The target is a peptidase from Enterobacterales, possibly a single domain of the full protein.

Target sequence: MNRLDPTNNPTPAHELFHLYQYGYALFKQRWYLEGMAKWMETVFKPEEPVSIAMTAPVDCTAWYSQSYNGAIFWQGVVNHYSAIPVTLGPMTYSNQQPVFRKTVFSGGAMAAPLLTALSQQSTRLTQQYQRPMREWSEKQQHQPQDNETICGVVNQLLSTTP

The starting design is a 63-residue helical minibinder: MNFSITIEELEEIVEEVFSEGYESLSDAFLKALEKLRERVSEEEAFYLVIFLSFIVLEKYEER

The two are predicted to dock like this:
Amino acid sequence: MNRLDPTNNPTPAHELFHLYQYGYALFKQRWYLEGMAKWMETVFKPEEPVSIAMTAPVDCTAWYSQSYNGAIFWQGVVNHYSAIPVTLGPMTYSNQQPVFRKTVFSGGAMAAPLLTALSQQSTRLTQQYQRPMREWSEKQQHQPQDNETICGVVNQLLSTTP
Amino acid sequence: MNFSITIEELEEIVEEVFSEGYESLSDAFLKALEKLRERVSEEEAFYLVIFLSFIVLEKYEER
């Protein structure tokens, strides 16, 4: 079996994806943290992912209690943001043969502006509370009021042309 | 658009990290990710994180 087959074994990468998320933002609300990591697993699957239709402004409140099912929300964000597709072609070996069965990737274009905006909000919160990033407890990172902060970032993203 | 990096180049990044040293699985991954982000856009890195994770895990488990 090809060891680089995320279609068939995505779970180890899910846990390491959290380190990527932590590099951007202090937030640990599960619909974002676990939902986005779970959504990332679906990127490599051949099935059409489950999503919701979105129009800005989105009411996020139904999602705040979700964990893995948040993947549906993040696919909806991706679909809205990538309505005009910005796609990447296949990942290849140096001989230009594709590494895996999926040869087209879309939706990643939202990643940079989303994660950057969350990083800016994390900076704002550290300044507002005079609490450096490393001093935020897990409980503080899960605070329900910061669900609205994440939702605000999403709505700003959805209001811009991709 | 194609990825700006091949799988062999990604494997070279991981090999470099393991030869330079690391303290843990998380440390190895973060060092590899930092090197990757120097070479690719954030859009590419977003997708490549998955492949990077598999390569790092496989190399780490060889120990």

The site is a largely hydrophobic surface formed by target helices bearing A13, L16, F17, Y20, W39, M40 and F44, bordered by loops bearing L88, M91, F100 and F105. The binder meets it mainly through its third helix. All structures and outcomes here are computed, and none has been checked by experiment. Each mutant is made from and compared with the best design so far, called the reference. Residues belong to the binder unless marked as the target's.

Is F46R predicted to do anything to binding at all?

Result: Yes, it greatly weakens predicted binding. In helix 3, F46 nestles among target F17, Y20, W39, M40, G108 and A111. With arginine, the binder cannot be placed reliably, probably because burying a charge in this nonpolar pocket is costly.

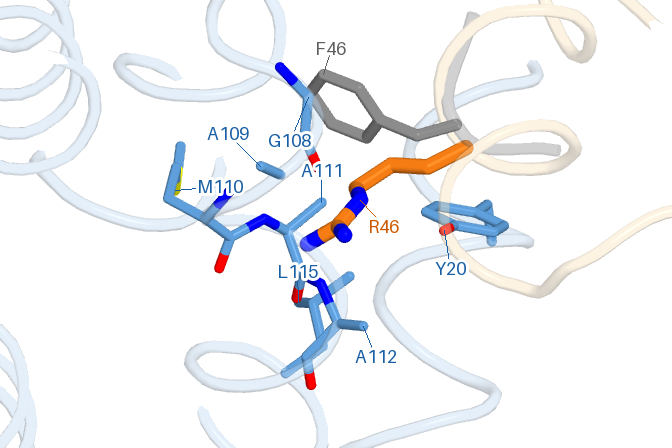
F46R laid onto the reference pose, with the old side chain gray, the new one orange and target residues, including Y20 and A111, blue. These views use one predicted model apiece and draw its polar contacts as dashes; some don't hold up in repeat predictions, and the text doesn't count them.

Is the mutant with F3E, E42W and L57V expected to keep, gain or lose binding?

Result: It is likely to lose binding. Loop residue 3 gives up target L88, P90, M91 and F105. W42 rests against target Y24 and A112 without glutamate's hydrogen bonds, V57 only grazes the target, and the pose shifts. Any of these changes could contribute.

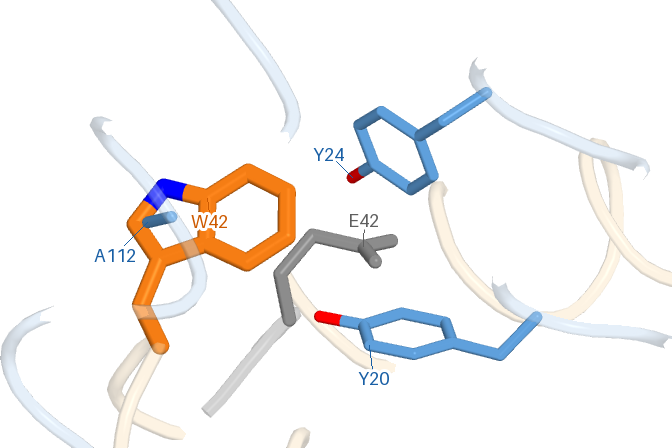
E42W beside target Y20, Y24 and A112.

Is the mutant with F46L, Y47H and E58M predicted to outperform the reference at binding?

Result: No, it is predicted to do far worse, and its placement is uncertain. The substitutions remove the F46 ring, alter a residue lying against target V43, L88 and F105, and preclude the salt bridge from E58 to target R3. Their effects cannot be separated.

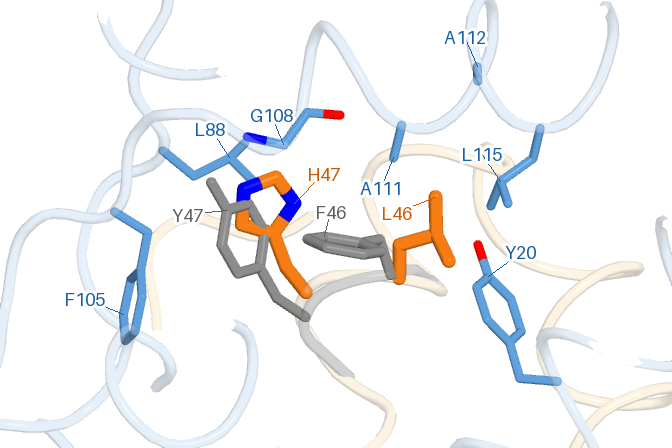
Y47H and F46L laid onto the reference pose, near target Y20, L88 and F105.

Suppose F46S, L48V and L57G are introduced. What happens to predicted binding?

Result: It weakens sharply, and no dependable pose emerges. These helix 3 side chains all shrink, which plausibly costs packing in the pocket around F46, at target M91 beside L48, and at target P12 and L16 beside L57.

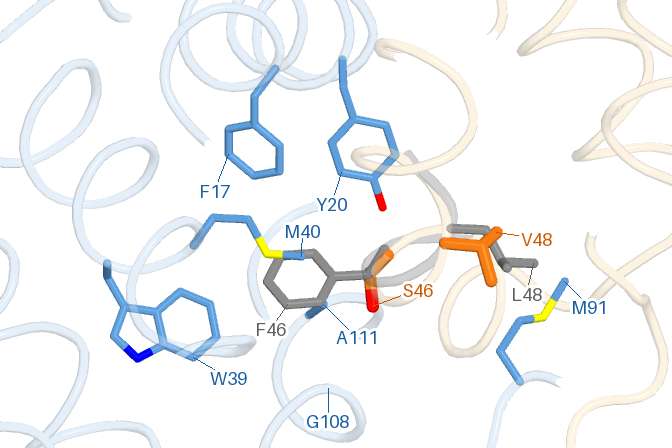
F46S and L48V laid onto the reference pose, near target F17, W39 and M91.

Is E8Q likely to make the binder stickier toward the target?

Result: No, predicted binding is about unchanged. In helix 1, E8 touches target Y93 and S94 and hydrogen-bonds to the latter's backbone. Glutamine keeps only the packing against target S94, suggesting that the bond contributes little.

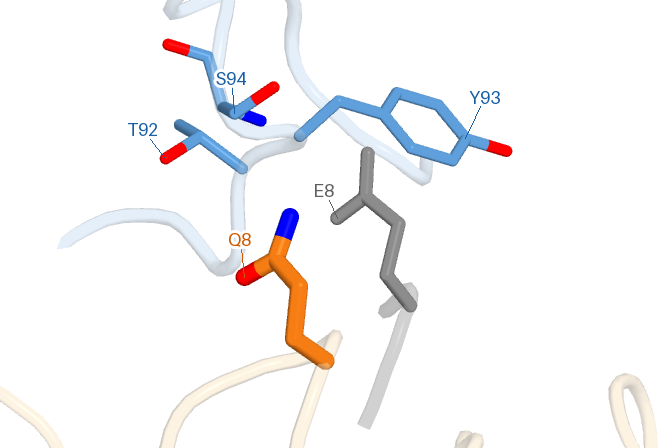
E8Q beside target T92, Y93 and S94.

Does E42L do anything to predicted binding?

Result: Yes, it weakens it. Near the start of helix 3, E42 hydrogen-bonds to target Y20 and Y24. Leucine touches target Y24, A112 and L115 but cannot bond to tyrosine hydroxyls, and F3 and T6 lose some contacts too. This spot appears to prefer a polar partner.

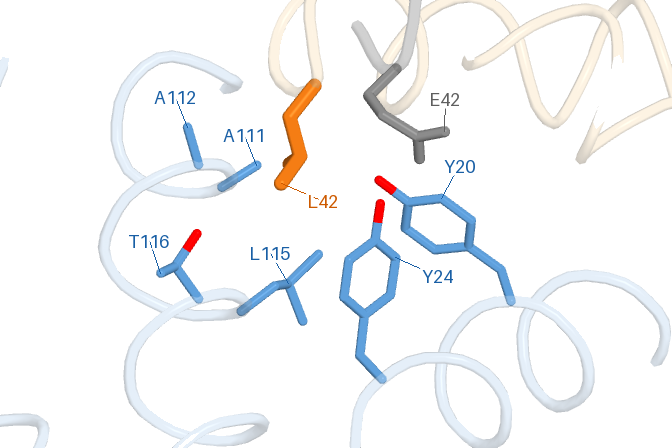
E42L among target Y20, Y24, A112 and L115.

Should the mutant with Y47D, F51Y and E62R be expected to keep, gain or lose binding?

Result: It is likely to gain binding, and it becomes the reference. D47 sheds much of tyrosine's packing but keeps hydrogen bonds to the backbone of target G107 and G108, a setting that can suit a carboxylate. Y51 exchanges target F44 and M91 for L88 while retaining F100. R62 hydrogen-bonds to target S94, whereas E62 has no stable partner. The pose also shifts, and no single substitution can take the credit.

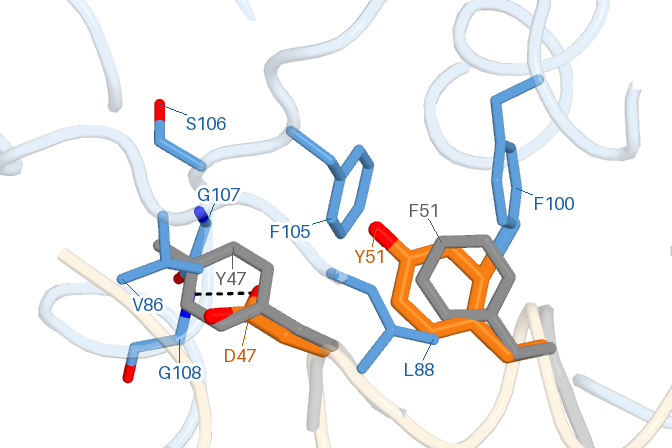
Y47D and F51Y near target L88, F100, G107 and G108, with the old binder laid onto the new pose.

Does the mutant with D47E, L57V and E58R outperform the reference in predicted binding?

Result: No, it underperforms. E47 preserves the backbone hydrogen bonds but leaves target F105. L57 spans target L4, P12, A13 and L16, of which valine keeps only P12. R58 abandons target Y93 and S94, the partners of E58 in this pose. Lost packing at 57 is one plausible cause, though it is not isolated.

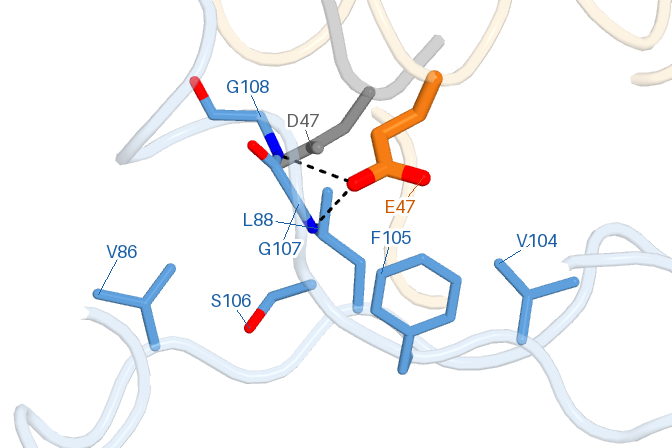
D47E beside target F105, G107 and G108.

Suppose V49S is introduced. What is expected to happen to binding?

Result: It probably weakens. In helix 3, V49 lies against target F17 and Y20, while serine reaches only Y20. A small polar group seems a poor cover for these aromatic rings.

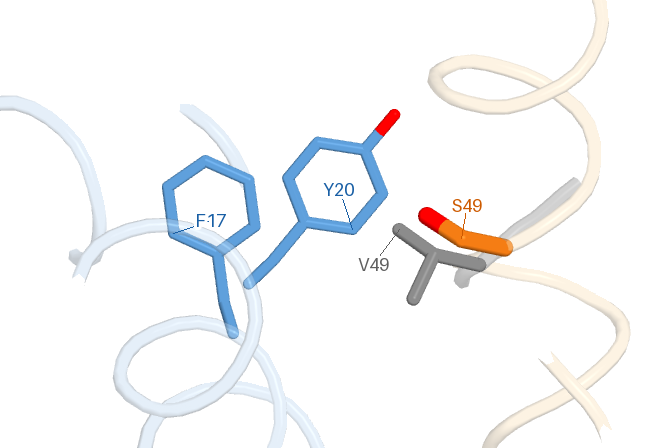
V49S beside target F17 and Y20.

Is I55V likely to make the binder stickier?

Result: No, predicted binding stays much the same. I55 has no lasting target contact in the reference, and valine merely brushes target M91, so there appears to be little to lose by trimming it.

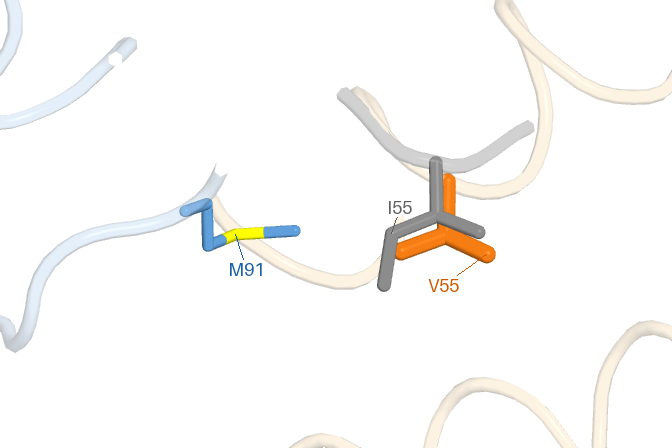
I55V beside target M91.

Does R62K affect predicted binding at all?

Result: Not really, it is neutral. Near the end of helix 3, lysine loses arginine's hydrogen bond to target S94, while Y51 gains one to the backbone of target L88. The arginine's bond may be dispensable or compensated. The reference keeps R62.

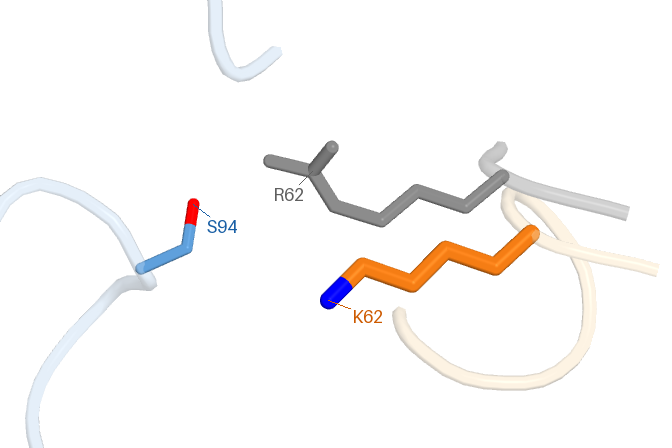
R62K beside target S94.

Is the E58K mutant expected to keep, gain or lose binding?

Result: It is likely to gain binding, and K58 is carried into the reference. E58 leans on target Y93 and hydrogen-bonds to target S94, whereas lysine has no consistent partner. I7 picks up target Y93, but M1 and F3 lose contacts. The contacts do not explain the gain.

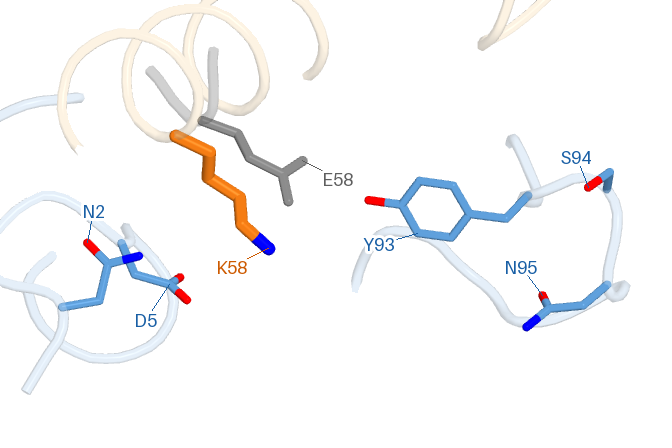
E58K near target D5, Y93 and S94.

Is F46R, made on this new reference, predicted to outperform it?

Result: No, predicted binding is far worse, again with no reliable pose. F46 still sits among target F17, Y20, W39 and A111, and the pocket seems no more tolerant of a charge than before.

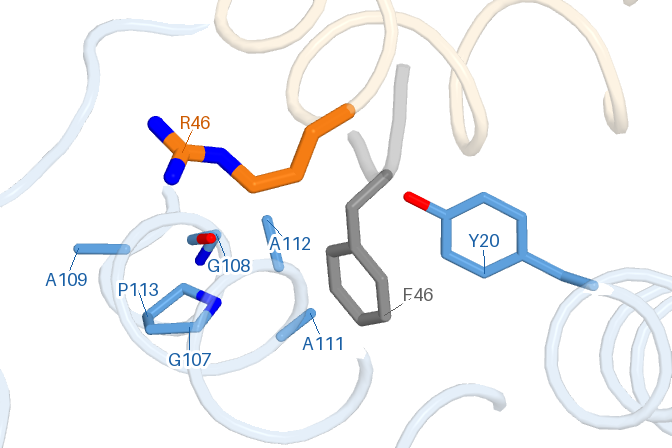
F46R near target Y20, G108 and A111.

Suppose E42R is introduced. What happens to modelled binding?

Result: It changes little, and E42 stays. Arginine trades glutamate's hydrogen bond to target Y24 for one to target T116. Taken with the leucine and tryptophan mutants, this suggests that a polar contact matters more here than the sign of the charge.

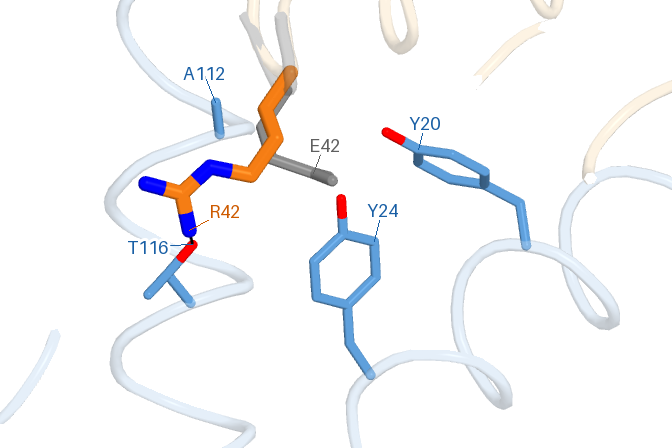
E42R near target Y24 and T116.

Is L57A likely to make the binder stickier?

Result: No, it is predicted to be far less sticky. Leucine covers target L4, P12, A13 and L16, while alanine scarcely reaches L4 and P12. A methyl group is apparently too small to fill this hydrophobic patch.

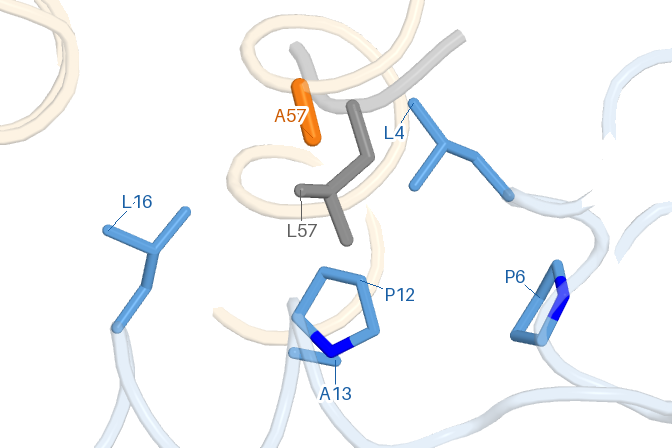
L57A among target L4, P12, A13 and L16.

Does F54L do anything to computed binding?

Result: Yes, it weakens it. In helix 3, F54 contacts target P6, V99 and F100. Leucine exchanges target V99 for F44 and keeps the others. Both side chains are hydrophobic, so the ring's size or flat shape probably fits better.

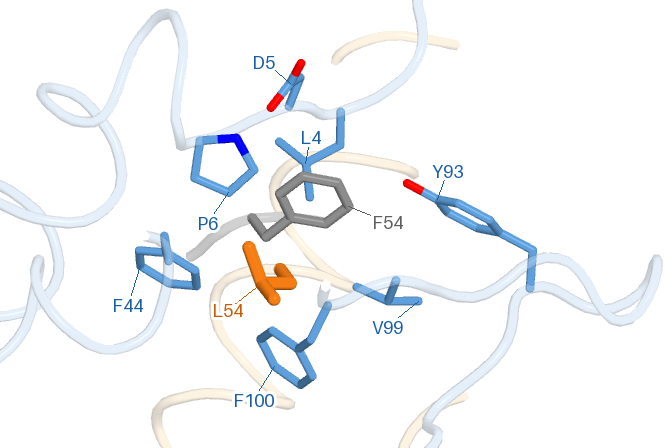
F54L among target P6, F44, V99 and F100.

Is the L57K mutant expected to keep, gain or lose binding?

Result: It is likely to lose a great deal. Of leucine's partners, lysine retains only target P12, and R37 also loses its packing against target Y24. As with alanine, the patch is poorly covered, and a charged tip probably suits it badly.

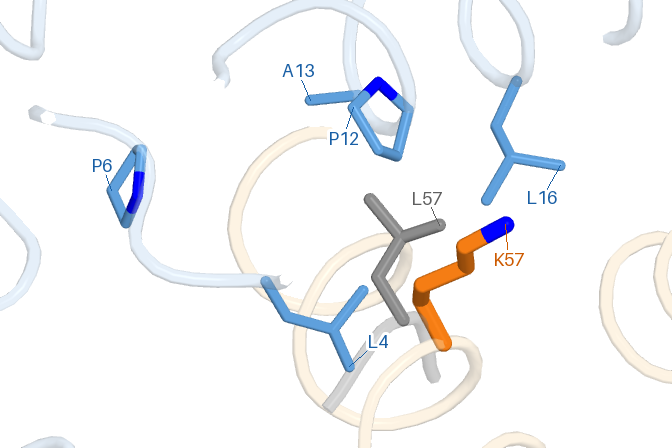
L57K among target L4, P12, A13 and L16.

Does the L25F mutant outperform the reference in predicted binding?

Result: No, it falls far short and cannot be positioned with confidence. In helix 2, L25 only skims target L16, so its contacts do not account for the loss. The larger ring might crowd the interface or disturb the binder's own fold.

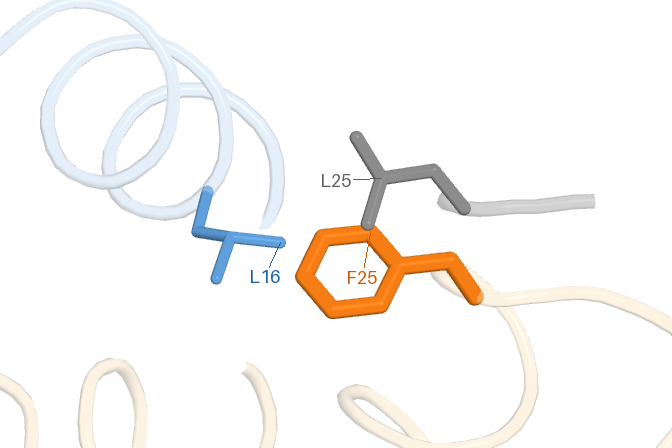
L25F beside target L16.

Suppose I50M is introduced. What is expected to happen to binding?

Result: It likely improves, and the mutant becomes the reference. In the middle of helix 3, methionine keeps isoleucine's contacts with target M40, V43 and F44, and exchanges target F100 and F105 for A13 and F17. Its longer, unbranched chain may settle more snugly between the target helices.

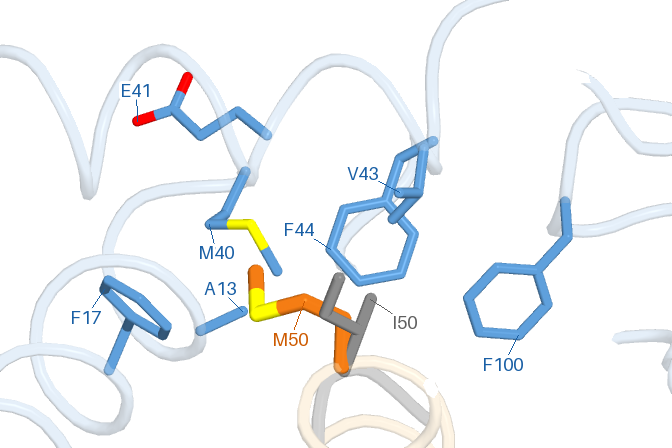
I50M among target A13, F17, M40, V43 and F44.

This last reference is the best design overall. It carries Y47D, I50M, F51Y, E58K and E62R, has a confidently modelled interface, and is predicted to bind far better than the starting design.

Final sequence: MNFSITIEELEEIVEEVFSEGYESLSDAFLKALEKLRERVSEEEAFDLVMYLSFIVLKKYERR

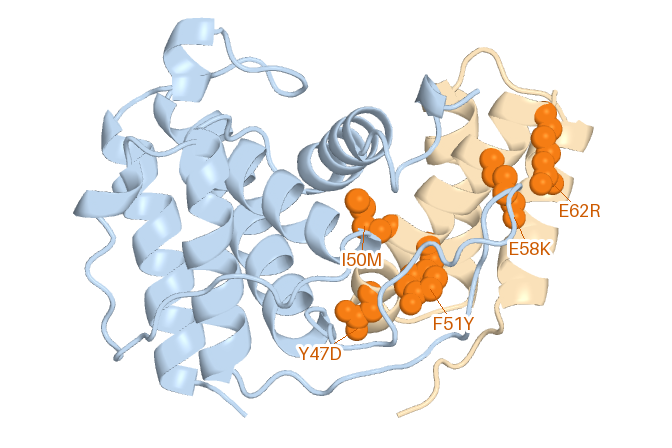
The final complex, with the target pale blue, the binder pale orange and side chains that differ from the start as orange spheres.

Against this target, the predictions favor a well-fitted hydrophobic face on helix 3. That means phenylalanine at 46 in the pocket of target F17, Y20 and W39, valine at 49, methionine at 50, phenylalanine at 54, and leucine at 57 across target L4, P12, A13 and L16.

Around that face, they favor a hydrogen-bonding side chain of either charge at 42, and lysine over glutamate at 58. D47, which bonds to the backbone of target G107 and G108, is supported only in combination with Y51 and R62. Positions 8, 55 and 62 tolerate the conservative substitutions tried. The predictions argue against arginine at 46, a small or charged residue at 57, serine at 49, leucine at 42 or 54, and a bulky ring at 25.